The target is a MORN repeat-containing protein from Burkholderiaceae.

Target sequence: MKNGRHESNGTVEYYKDDKLHRDDGPAIIDNDGYKIWYKHGVIHRLNGPAVEGPEGDKAYYVNGKLHNENGPALINKFGKEEWHIEGIRYTEQEFNAKTKLASIKCFGSDTTKQRANQQTKSIDR

Starting nanobody, numbered sequentially along the chain: QLQLVESGGGLVQAGGSMRLSCAASRNIDGLETGWHRQAPGKQRELVAKILVLNTDYADSVKGRFTISRDNTKNTVYLQMNSLKVEDTAVYYCAAYDYATSETYWGQGTQVTVSS

Every structure and binding outcome here is a computed prediction, not a measurement.

## Variant 1: N54K and Y98G

The binder's N54, in CDR2, hydrogen-bonds to target D30 and rests against target Y34, while Y98 in CDR3 lies on target L20 and Y38. Together, N54K and Y98G greatly improve predicted affinity, and this variant becomes the working design.

K54 keeps the Y34 contact and forms salt bridges with target D30 and D32, while G98 only grazes the target. A positive charge plausibly suits that acidic pair, though either substitution could be responsible.

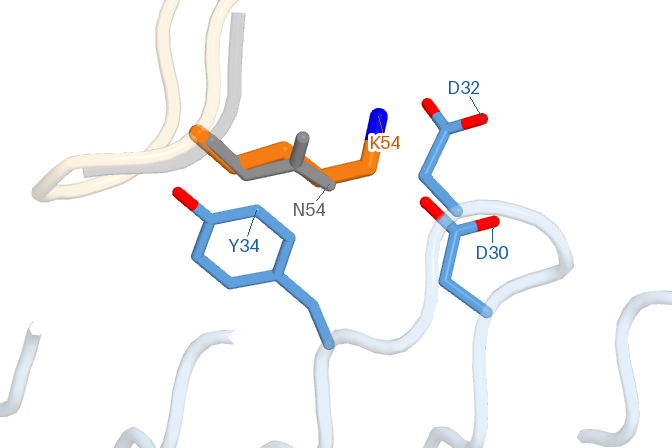
N54K beside target D30, D32 and Y34, with the old side chain gray, the new one orange and target residues blue. The close-ups each come from a single predicted structure, whose polar contacts are dashed; only those that persist from model to model count as bonds in the text.

## Variant 2: N27L and D29R

In CDR1, N27 brushes target G87, and D29 leans on target L66 while its backbone hydrogen-bonds to target Y61. With N27L and D29R, modelled binding gets much worse. The variant cannot be placed reliably on the target, so there are no new contacts to interpret.

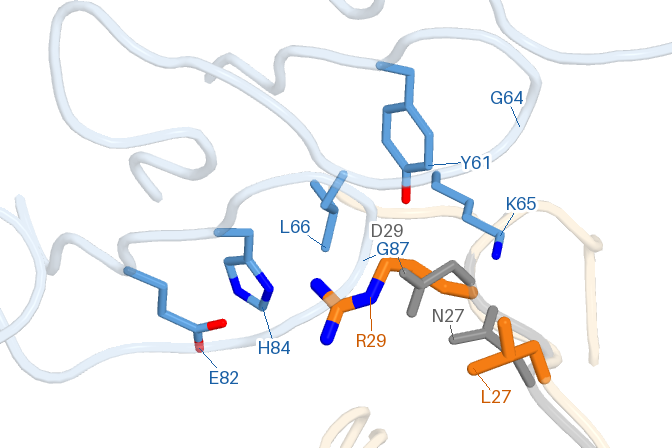
D29R and N27L laid onto the earlier design's pose, near target Y61, L66, E82 and G87.

## Variant 3: G30M and V52Y

G30 in CDR1 skims target I43, Y61 and G64, and V52 in CDR2 sits against target V51 and Y61. Relative to the working design, G30M with V52Y is expected to bind far worse. No dependable pose emerges. Both substitutions add bulk near target Y61, so crowding is a possible cause.

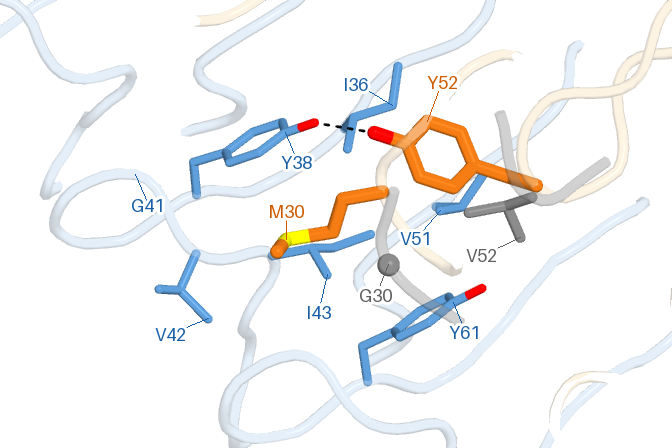
V52Y and G30M with target residues including I43, V51 and Y61.

## Variant 4: V52I and K54T

V52I enlarges the valine lying on target V51 and Y61, and K54T replaces the lysine paired with target D30 and D32. The combination sharply weakens predicted affinity and leaves the pose uncertain. Threonine cannot form salt bridges, but the isoleucine may also fit poorly.

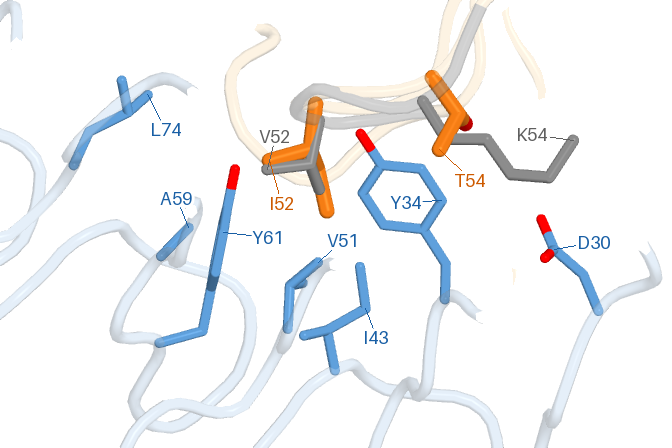
V52I and K54T with target residues including D30, Y34, V51 and Y61.

## Variant 5: D29S

The binder's D29 contacts target L66 and offers a backbone hydrogen bond to target Y61. When it becomes serine, computed binding gets better, and D29S joins the working design.

S29 keeps both interactions, so the contacts do not explain the gain. Perhaps a small, neutral side chain is easier than a carboxylate to shield from water beside a leucine.

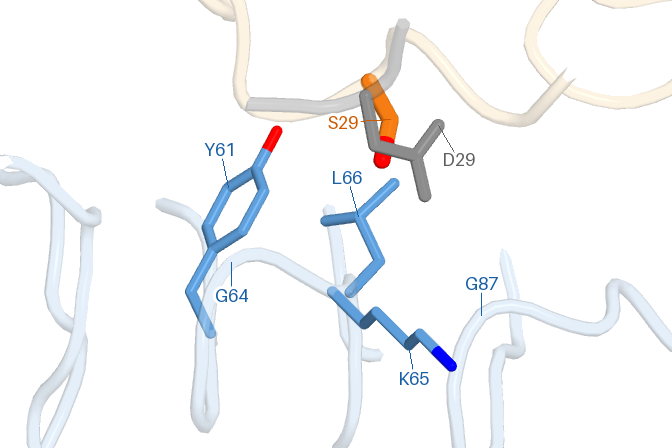
D29S near target Y61, G64, K65, L66 and G87.

## Variant 6: S29D and G98Y

These substitutions restore two starting residues, replacing S29, beside target Y61 and L66, and G98, which grazes target K19, H40 and G41. Compared with the working design, the variant is predicted to bind far worse.

Y98 regains target L20 and Y38, and binder A99 gains a backbone hydrogen bond to target G41. However, position 29 loses target L66, and binder L53 loses its backbone hydrogen bond to target Y34. The added CDR3 contacts apparently do not offset the costs elsewhere.

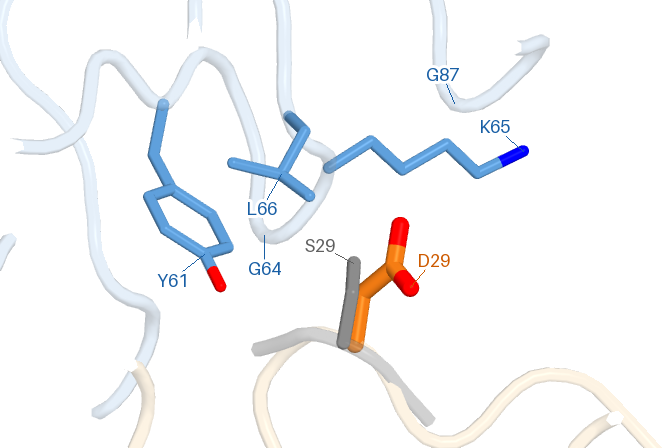
S29D near target Y61, G64, K65, L66 and G87.

## Variant 7: S29R and K54R

Arginine replaces both S29, which touches target Y61 and L66, and K54, the partner of target D30 and D32. This greatly weakens modelled affinity, and no reliable pose is found. K54R preserves the charge, so a positive position 54 seems insufficient by itself. Either arginine could be too large.

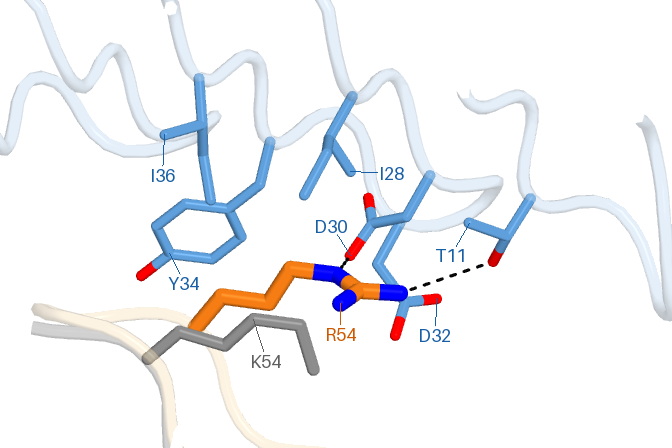
K54R with target residues including D30, D32, Y34 and I36.

## Variant 8: T33V

T33 in CDR1 has no consistent contact with the target. With T33V, predicted binding stays about where it was, and the working design keeps threonine. The similarly sized valine also stays off the target, which may explain the tolerance, although binder L53 loses its hydrogen bond to target Y34.

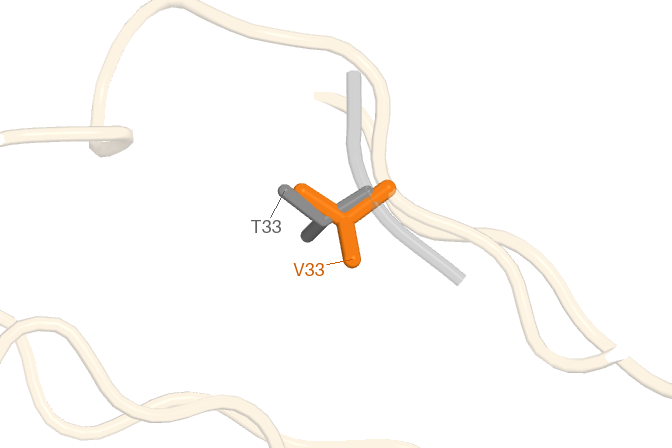
T33V, with no target residue close enough to draw.

## Variant 9: K54N and S101Y

K54 bridges to target D30 and D32, while S101 in CDR3 just reaches target K19. Against the working design, K54N with S101Y is expected to bind much worse. The pose is unresolved. Losing the lysine's charge is a plausible cause, but the tyrosine's effect cannot be separated from it.

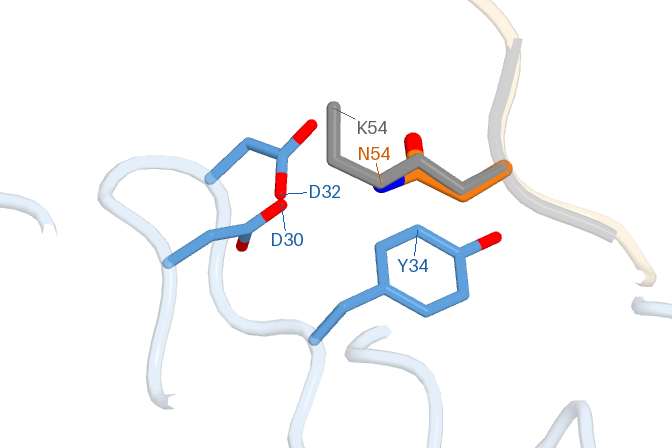
K54N laid onto the earlier design's pose, beside target D30, D32 and Y34.

## Variant 10: N27S

The binder's N27 makes only glancing contact with target G87. N27S leaves predicted affinity essentially as is and is not carried forward. S27 finds no steady partner, and binder S29 slips off target L66, suggesting that neither contact contributes much.

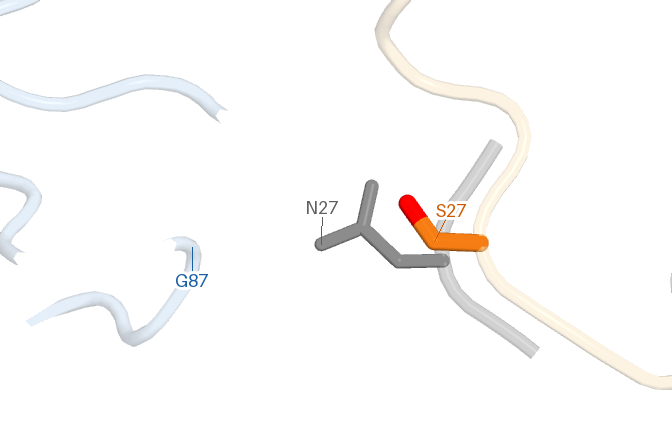
N27S beside target G87.

## Variant 11: G30S

G30S adds a side chain where CDR1 lightly touches target I43, Y61 and G64. Here, modelled binding gets worse.

S30 presses against those same residues and hydrogen-bonds to the backbone of target G64, while binder L53 loses contact with target N76. Glycine may allow a loop shape or close approach worth more than the new contacts.

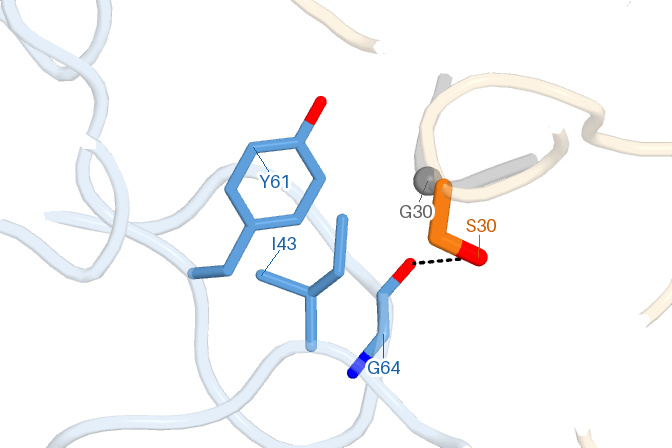
G30S among target I43, Y61 and G64.

## Variant 12: S29F and K54F

Phenylalanine replaces S29, next to target Y61 and L66, and K54, next to target D30, D32 and Y34. Relative to the working design, the pair is predicted to bind far worse, with no trustworthy pose. One ring may crowd CDR1, and the other cannot complement the target's aspartates.

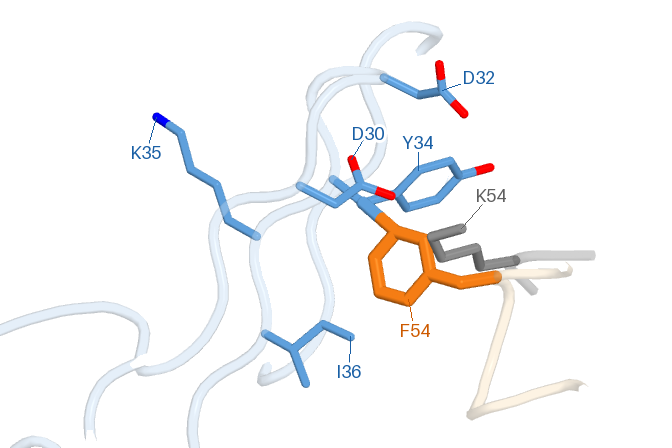
K54F near target D30, D32, Y34, K35 and I36.

## Variant 13: S29I

S29I alone changes the serine that rests on target L66 and bonds through its backbone to target Y61. It strongly weakens computed affinity.

I29 retains those interactions and adds packing against target Y61, but binder L53 loses its hydrogen bond to target Y34. T33V loses that bond at no clear cost, so a likelier explanation is that position 29 suits something small and polar.

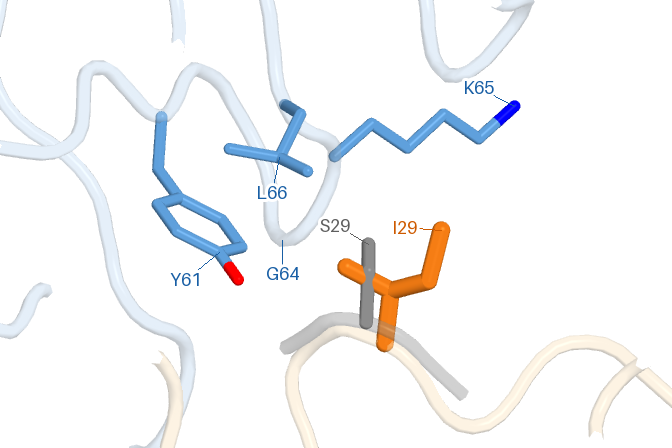
S29I near target Y61, G64, K65 and L66.

## Variant 14: K54W and T100W

K54 lies on target Y34 and pairs with target D30 and D32, while T100 in CDR3 brushes target K19. When both become tryptophan, predicted binding gets much worse. The binder's placement is unclear, and either lost salt bridges or added bulk could be the reason.

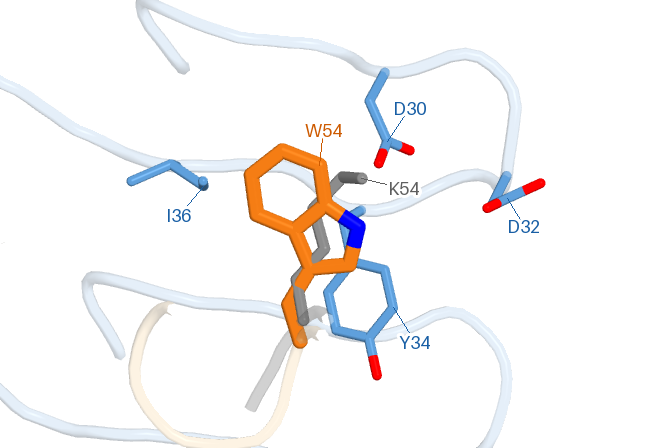
K54W beside target D30, D32, Y34 and I36.

## Variant 15: L53D and S101L

L53 in CDR2 lies against target D57, K58, L74 and N76, with a backbone hydrogen bond to target Y34. S101 grazes target K19. Compared with the working design, L53D with S101L is expected to bind better, and both are carried forward.

The pose shifts. D53 keeps the bond to target Y34 and gains one to the backbone of target K77, despite sitting near the like-charged target D57. L101 only skims target V42.

Elsewhere, binder S29 trades target Y61 and L66 for a hydrogen bond to target E82, binder G30 takes over the backbone bond to Y61, and binder L51 moves from target I36 to I43. The gain may come from this reseating, and neither substitution can take sole credit.

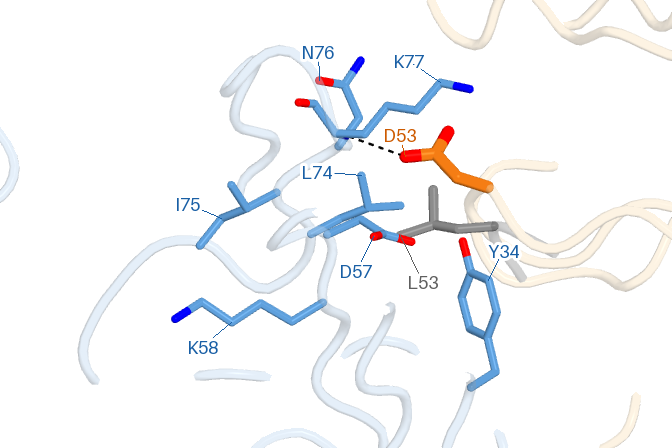
L53D with target residues including Y34, D57, N76 and K77.

## Variant 16: N27R and A99G

In the shifted pose, N27 rests against target R89, and A99 in CDR3 against target G64 and K65. N27R with A99G greatly weakens predicted affinity.

R27 still touches target R89, bringing two positive charges together, and G99 makes only faint contact with target N63 and G64. Repulsion and lost packing could both contribute.

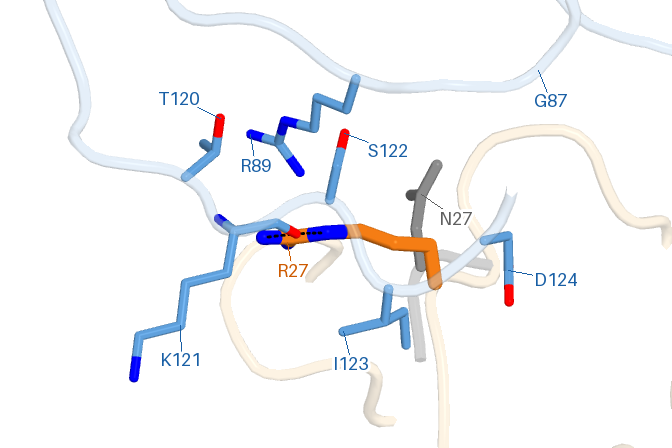
N27R with target residues including G87 and R89.

## Variant 17: L101I

L101 in CDR3 scarcely reaches target V42. With L101I, modelled binding stays about the same, so leucine remains. I101 has no steady target contact, consistent with a peripheral position.

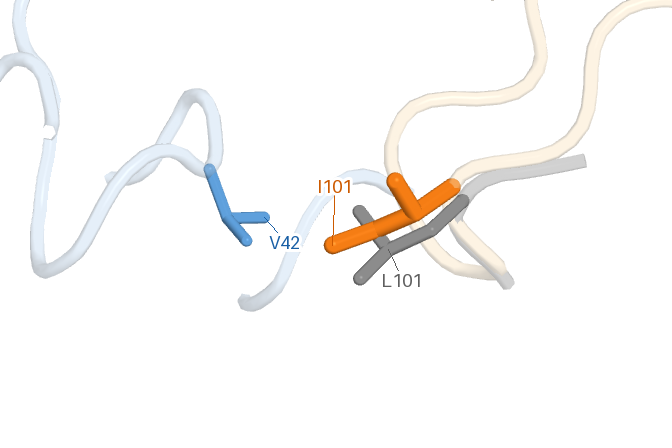
L101I near target V42.

## What the predictions favor

The best design is variant 15, which carries D29S, L53D, N54K, Y98G and S101L. It is predicted to bind far better than the start, with a confidently modelled interface.

Final sequence: QLQLVESGGGLVQAGGSMRLSCAASRNISGLETGWHRQAPGKQRELVAKILVDKTDYADSVKGRFTISRDNTKNTVYLQMNSLKVEDTAVYYCAAYDGATLETYWGQGTQVTVSS

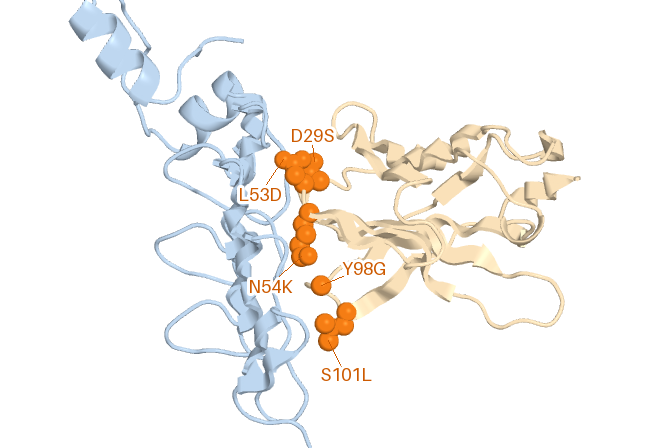
The final complex, with the target pale blue, the binder pale orange and side chains that differ from the start as orange spheres.

In CDR2, the predictions favor lysine at 54, facing target D30 and D32, although every change there comes with a second substitution. Beside it, the aliphatic L51 and V52 cover target I43, V51 and A59, and D53 hydrogen-bonds to target Y34 and K77.

In CDR1, they favor small residues: serine at 29, bonding to target E82 and R89, and glycine at 30, bonding to target Y61. Framework N71 and N74 add hydrogen bonds to the same E82 and R89 patch, while CDR3 contributes A99 against target G64 and K65.

The predictions argue against isoleucine or aspartate at binder position 29 and even a serine at 30. Paired substitutions also caution, less directly, against replacing K54, enlarging V52 or putting a positive charge beside target R89. Overall, they favor matched charge and compact side chains over simply adding contacts.